The target is an excisionase family DNA binding protein from Eubacteriales: MMEMYTVAEVSKKLRVRKSFVYELIYTRRLKALKLSERRIRIPSTALDEFIEKFSEEDEEEKGNYKAAGK

The starting binder is an antibody Fv: VH: QVQLKESGPDLVQPSQTLSLTCTVSGFPVSKYRMHWVRQPPGKGLEWVGTLFDNGATLYNSALKSRLSISRDTSKNQVFLKLSSLETEDTAMYYCTRDPAGFSDELYIAYWGQGTSVTVSS VL: DIQMTQTTSSLSASLGDRVTFSCRASQDIDDDLNWYQQKPDGTVKLLIFYASNLYSGVPSRFSGSGSGTDYSLTIANLEQEDFATYFCQQGYRGPWTFGSGTKLEIK

A model of the two together, with the target as the first chain:
Amino acid sequence: MMEMYTVAEVSKKLRVRKSFVYELIYTRRLKALKLSERRIRIPSTALDEFIEKFSEEDEEEKGNYKAAGK
Amino acid sequence: QVQLKESGPDLVQPSQTLSLTCTVSGFPVSKYRMHWVRQPPGKGLEWVGTLFDNGATLYNSALKSRLSISRDTSKNQVFLKLSSLETEDTAMYYCTRDPAGFSDELYIAYWGQGTSVTVSS
Amino acid sequence: DIQMTQTTSSLSASLGDRVTFSCRASQDIDDDLNWYQQKPDGTVKLLIFYASNLYSGVPSRFSGSGSGTDYSLTIANLEQEDFATYFCQQGYRGPWTFGSGTKLEIK
């Protein structure tokens, strides 16, 4: 059964700021369902795909990342 | 050294399309989050849209139907096109850059000098 | 959309004074609050990011504070170069809206 997460839940699971989750959605790195401009749901499968793809990226791509407070 | 310079027409007519170019130097445009910000005369700053490092875009909802932001990475240029111009589109237009292309904070570290656009019949 | 409110449109102060600018967000923005300075010639510079972090090269007489919905920028020991317009902006989520600005004028 596929779970549907909020931005806050993904923020907690990834231990990142909510603004970072929004950045992932805006750049299409994290697939999301937009029920409205501010009502967003993230399928558990989308989160799994993001985690897998992010862990496979080369050093240069990871080197451009700047996590605020993380 | 990071430089951003806006260029384009200073006077355009209503219903026409505004085309602005931002020519950058000191960094590759494809590595950074770039924004267009405008300021109507005597008013505050208004975010127009963002072009992300990977080519994704996000637009001001009030402008979205008329707005296109794109880039040419080989020329190190960012473009703004705003169609169906109205007199309310008269503003100073700024090309801007964040310190990083992929981050969880948005803050605009680098600003162009701006280019003045008047929409008048 | 998150609205950013700067209710004071202008302030008057003298050289050497301490002034404080206020900014209120329409919802909690998780300290993702930026401050910018715009000089009369139209040039804009970043001062503060994430509510209280001083951007590189900005004089230490500038400071930011606040959390949740209420934020402030303070300039201690005003200098001639500080007479400008100050804008807040939320960086929490798009659209990344600005406040209307507060103009600082010299007496």

Numbering runs sequentially along each chain. Residues marked HC (heavy chain) or LC (light chain) are the binder's, and all others are the target's.

The site centers on a helix bearing Phe20, Tyr22, Glu23 and Tyr26, flanked by loop residues Arg17 and Arg29. CDR-H3 initially also reaches the target's tail, around Lys66. All structures and outcomes here come from computation, with nothing measured by experiment.

## Round 1: HC F52K and L58W

Under HC F52K and L58W, predicted affinity drops sharply. In the starting CDR-H2, HC Phe52 rests against Glu23, Tyr26 and Thr27, and HC Leu58 against Tyr26. Losing a flat ring while adding bulk nearby may spoil that fit, but the variant cannot be placed reliably. The starting design stays.

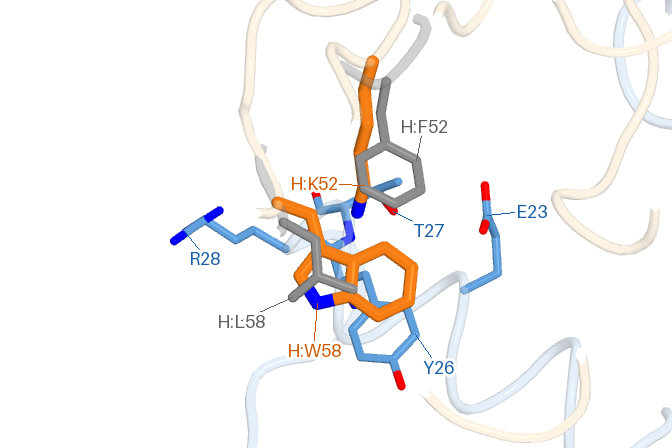
HC F52K and L58W laid onto the earlier pose near Glu23, Tyr26 and Thr27, with old side chains gray, new ones orange and target residues blue. Throughout, dashed lines are the polar contacts of just the one model drawn; only those that persist from model to model count as bonds in the text.

## Round 2: LC G91N

LC G91N makes little difference to predicted binding. This CDR-L3 position only grazes Ser19 as either glycine or asparagine, so the new amide finds no partner. The swap is dropped.

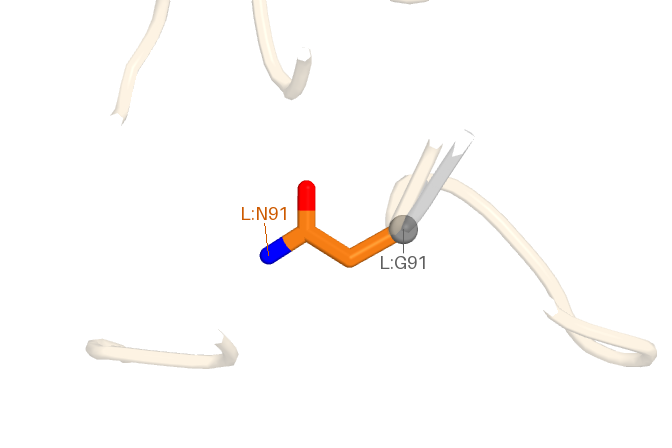
LC G91N, with no target residue close enough to draw.

## Round 3: LC Y92F and P95G

Binding with LC Y92F and P95G is predicted to improve. LC Phe92 lies against Lys18 and Tyr22 just as the tyrosine did, suggesting the hydroxyl is dispensable. LC position 95 has no stable target contact either way. Glycine may loosen CDR-L3, but the contacts don't explain the gain. Both swaps carry forward.

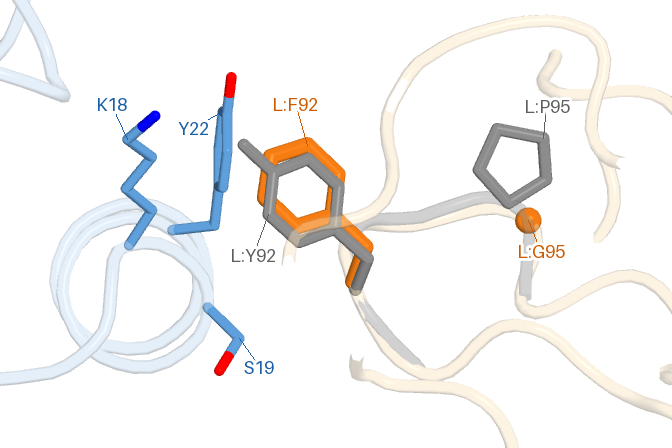
LC Y92F and P95G, with Lys18, Ser19 and Tyr22.

## Round 4: HC S103D and D104H

Introducing HC S103D and D104H leaves predicted affinity about level. In CDR-H3, HC Asp104 sat against Arg17 and Phe20 and hydrogen-bonded to the tail, whereas histidine only brushes Glu23. HC position 103 stays peripheral. The binder shifts, and HC Glu105 meets Arg17, perhaps offsetting the losses. Neither swap is kept.

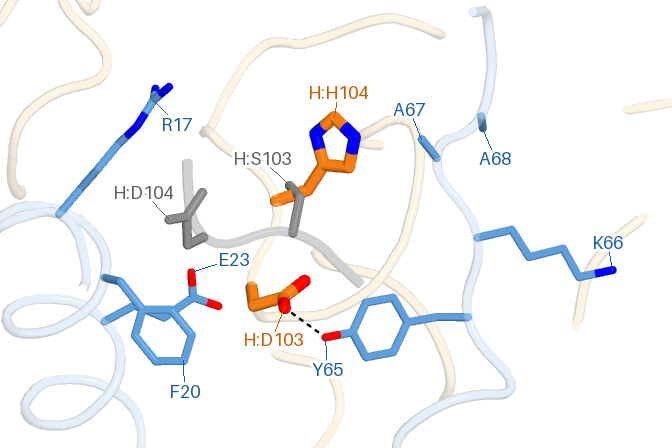
HC S103D and D104H, with Arg17, Phe20, Glu23 and tail residues Tyr65 to Ala68.

## Round 5: HC D104E

With HC D104E, affinity will probably increase. Glutamate keeps the charge and adds one carbon of reach. It gives up Tyr65 but touches Val16 and hydrogen-bonds to the Arg17 backbone, still holding Phe20 and the tail.

Salt bridges also appear from HC Glu105 to Lys66 and from LC Asp30 to Arg17, so the benefit may be spread across the neighborhood. This becomes the best design so far.

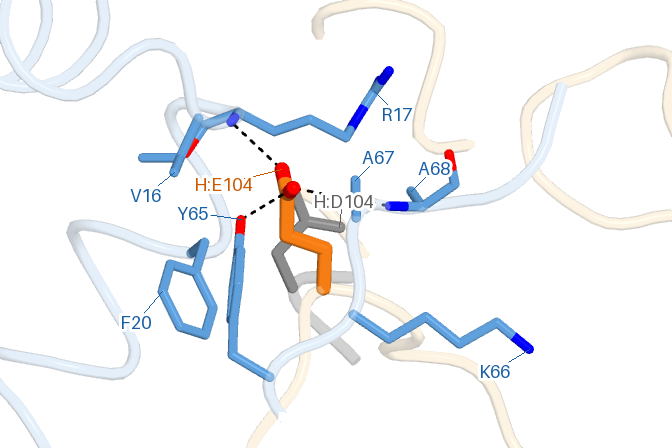
HC D104E, with Val16, Arg17, Phe20 and Tyr65 to Ala68.

## Round 6: HC G101P, HC E104D and LC F92Y

Under HC G101P, HC E104D and LC F92Y, modelled affinity moves downward. HC Asp104 retains only Phe20, losing glutamate's hydrogen bonds, while LC Tyr92 keeps the same partners. HC Pro101 loses glycine's faint touch on Glu23 and may stiffen CDR-H3. The set, which partly undoes earlier changes, is discarded.

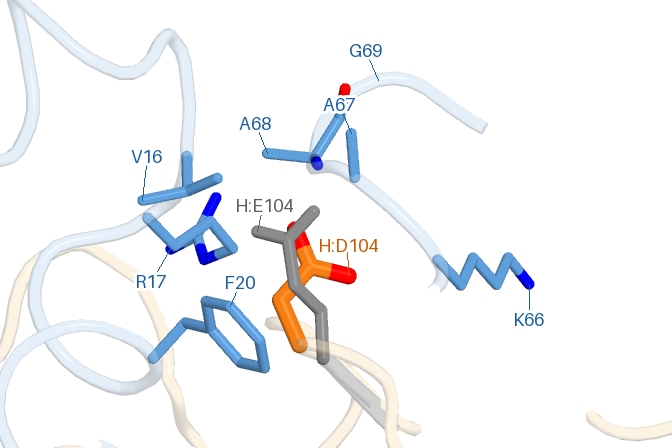
HC E104D, with Val16, Arg17, Phe20 and Lys66 to Gly69.

## Round 7: HC L106K

HC L106K makes predicted binding much the same. Leucine at this CDR-H3 position touched Ser19, and lysine adds Phe20 and a salt bridge to Glu23. However, HC Phe52 loses Tyr26 and HC Glu104 loses its backbone bond to Lys66, which may cancel the benefit. Leucine stays.

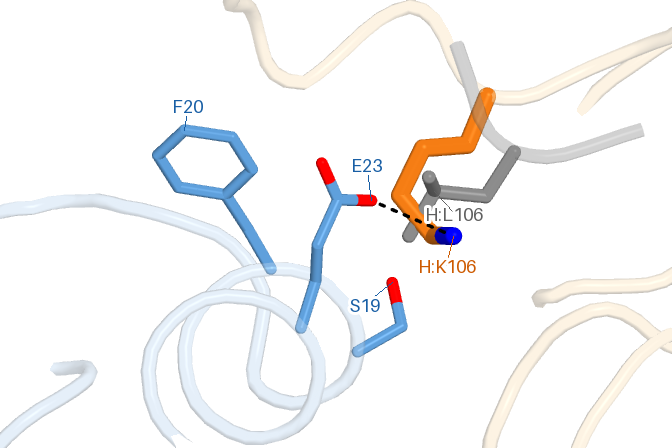
HC L106K, with Ser19, Phe20 and Glu23.

## Round 8: HC S103W and E104W

Binding with HC S103W and E104W is predicted to worsen greatly. HC Trp103 reaches Phe20 and Arg29, which serine did not firmly engage, but HC Trp104 holds none of glutamate's contacts. The pose moves, and HC Phe102 comes off Phe20 and Leu24. The added bulk seems to dislodge CDR-H3, and the pair is dropped.

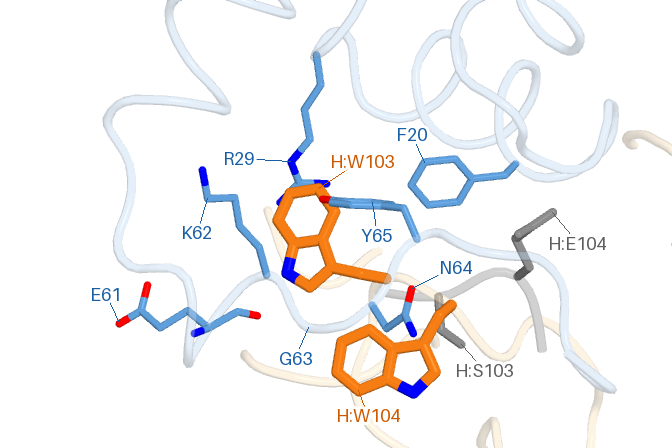
HC S103W and E104W, with Phe20, Arg29 and Glu61 to Tyr65.

## Round 9: HC G101W and E104W

Introducing HC G101W and E104W lowers predicted affinity steeply. HC Trp101 merely skims Tyr65. HC Trp104 leans on Phe20 and Tyr65 without glutamate's hydrogen bonds, and HC Phe102 loses Phe20, Leu24 and Arg29. Tryptophan at HC 104 is a suspect in both double swaps, though it is never tried alone. Neither change stays.

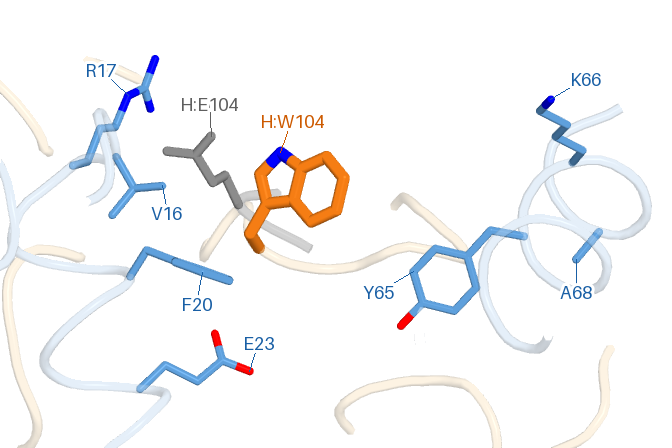
HC E104W, with Val16, Arg17, Phe20, Glu23, Tyr65 and Lys66.

## Round 10: HC E104D and L106S

With HC E104D and L106S, affinity will probably stay put. Aspartate releases the tail but keeps Val16, Phe20 and the Arg17 backbone bond. The small serine loses leucine's contact with Ser19. Possibly in compensation, HC Phe102 gains Phe50 and LC Arg93 hydrogen-bonds to Tyr22. The best design so far is unchanged.

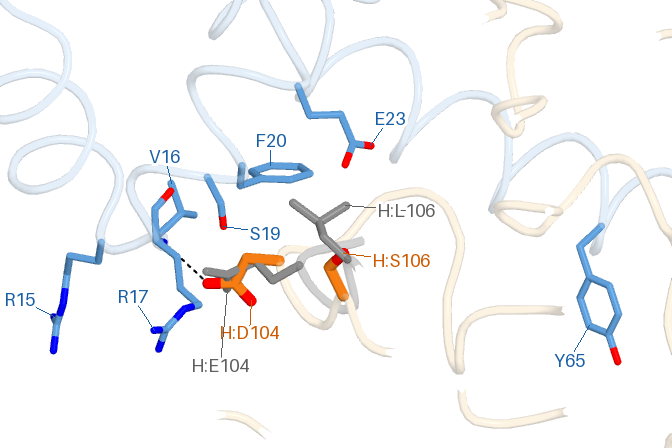
HC E104D and L106S, with Val16, Arg17, Ser19, Phe20 and Glu23.

## Round 11: HC F102D and S103P

Under HC F102D and S103P, computed affinity falls a long way. HC Phe102 nestled among Phe20, Leu24, Arg29 and Phe54, a largely oily patch poorly suited to a small charged group. Aspartate makes no lasting contact there. HC Pro103 settles on Phe20 but may distort the loop, as HC Glu104 loses its bonds to Arg17 and Lys66. Both swaps are discarded.

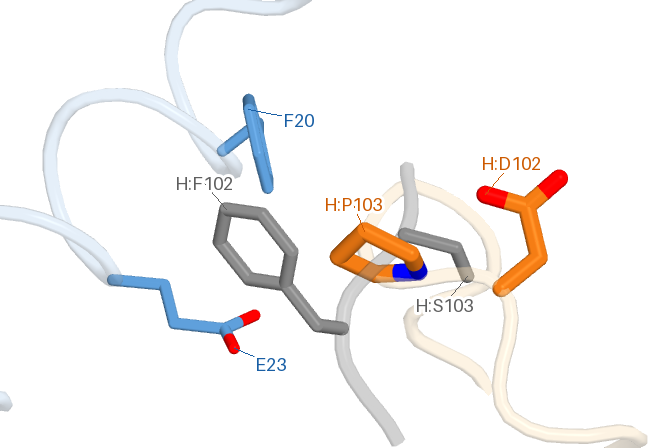
HC F102D and S103P near Phe20 and Glu23, with the old binder laid onto the new pose.

## Round 12: HC L58K, E104D and L106K

Together, HC L58K, E104D and L106K make predicted binding stronger. HC Lys58 lies against Tyr26 as leucine did, plausibly using its hydrocarbon stem. HC Asp104 leaves the tail but holds Val16, Arg17 and Phe20, while HC Lys106 keeps Ser19 and adds a salt bridge to Glu23.

The pose shifts: the HC Thr57 backbone hydrogen-bonds to Tyr26, HC Phe102 reaches Phe50, and HC Asp53 is no longer close to the like-charged Glu23. HC L106K alone was neutral and HC L58K is never isolated, so credit goes to the set. All three carry forward.

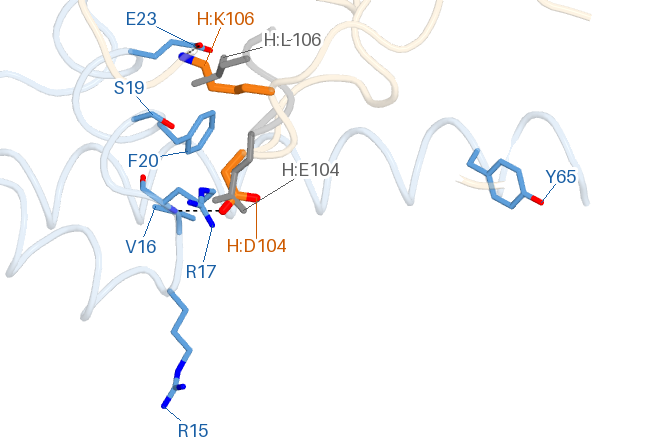
HC E104D and L106K, with Val16, Arg17, Ser19, Phe20 and Glu23.

## Round 13: HC D104T and LC R93P

Binding with HC D104T and LC R93P is expected to be far weaker. Threonine keeps Val16 and Phe20 but lets go of Arg17. In CDR-L3, proline touches Ser19 and Tyr22 but cannot donate arginine's hydrogen bond to the Glu37 backbone. LC Asp32 also loses its salt bridge to Arg17. These polar losses may explain the drop, and neither swap is kept.

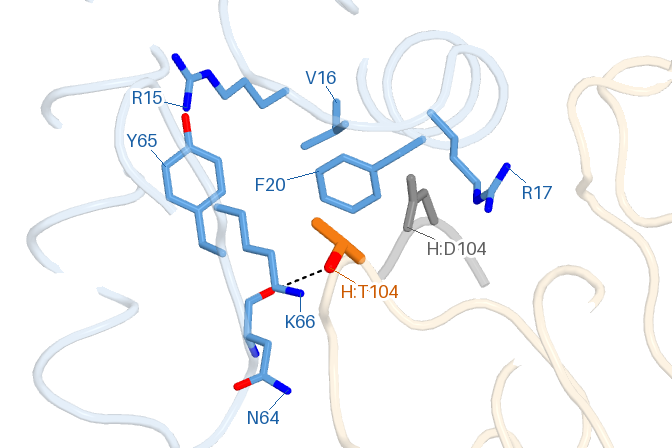
HC D104T, with Val16, Arg17, Phe20 and Tyr65.

## Round 14: HC R33H, N54Y and S103I

Introducing HC R33H, N54Y and S103I cuts predicted affinity severely. HC Arg33 in CDR-H1 formed a salt bridge with Glu23, which the shorter, mostly neutral histidine is unlikely to match. HC Asn54 in CDR-H2 hydrogen-bonded to the Thr27 backbone, while HC Ser103 hardly met Phe20. No dependable pose emerges, leaving the cause uncertain. All three are dropped.

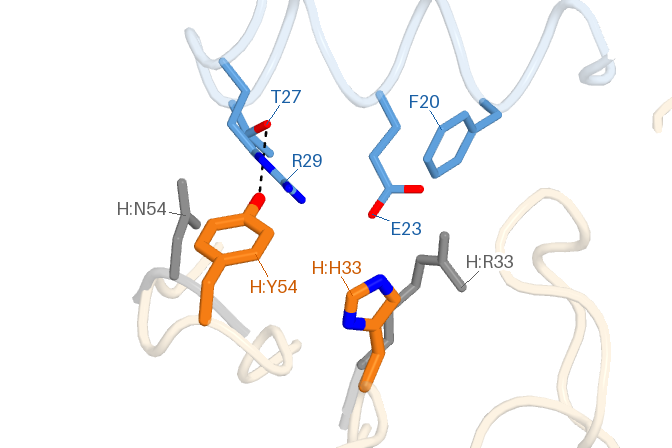
HC R33H and N54Y, with Phe20, Glu23, Thr27 and Arg29.

## Round 15: HC F102G and LC D32Y

With HC F102G and LC D32Y, affinity will probably decrease sharply. Glycine has no side chain to fill the patch that HC Phe102 occupied. In CDR-L1, tyrosine still touches Ser19 but forfeits aspartate's hydrogen bond to it and the salt bridge to Arg17. Either loss could be costly, and the pair is discarded.

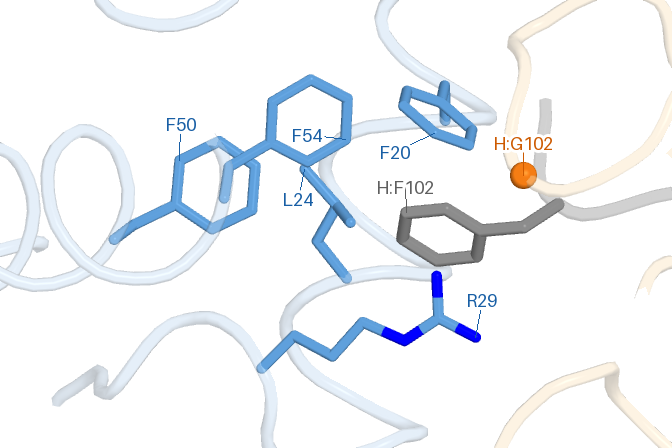
HC F102G, with Phe20, Leu24, Arg29, Phe50 and Phe54.

## What the target wants

The best design overall comes from round 12: VH: QVQLKESGPDLVQPSQTLSLTCTVSGFPVSKYRMHWVRQPPGKGLEWVGTLFDNGATKYNSALKSRLSISRDTSKNQVFLKLSSLETEDTAMYYCTRDPAGFSDEKYIAYWGQGTSVTVSS VL: DIQMTQTTSSLSASLGDRVTFSCRASQDIDDDLNWYQQKPDGTVKLLIFYASNLYSGVPSRFSGSGSGTDYSLTIANLEQEDFATYFCQQGFRGGWTFGSGTKLEIK

It differs from the start by HC L58K, HC L106K, LC Y92F and LC P95G, with HC position 104 back at aspartate. Its modelled interface is confident, and it is predicted to bind far better.

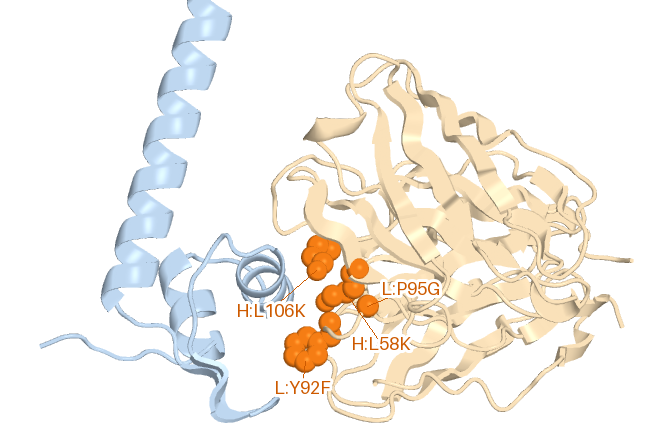
The final complex, with the target pale blue, the binder pale orange and side chains that differ from the start as orange spheres.

The predictions favor an aromatic ring at HC 102, seated among Phe20, Leu24, Phe50 and Phe54. Rings at HC 52 and LC 92 cover Tyr26 and Tyr22, with HC Lys58 alongside Tyr26. Around them, charges pair up: HC Arg33 and HC Lys106 with Glu23, HC Asp53 with Arg29, and LC Asp32 with Arg17. HC 104 suits an acid that can hydrogen-bond to the Arg17 backbone, with glutamate ahead in the only direct comparison. The best design manages without gripping the tail.

The predictions argue against crowding CDR-H3 with tryptophans, removing the HC 102 ring, or stripping Arg17 and Glu23 of their charged partners, though each warning rests on swaps made in combination.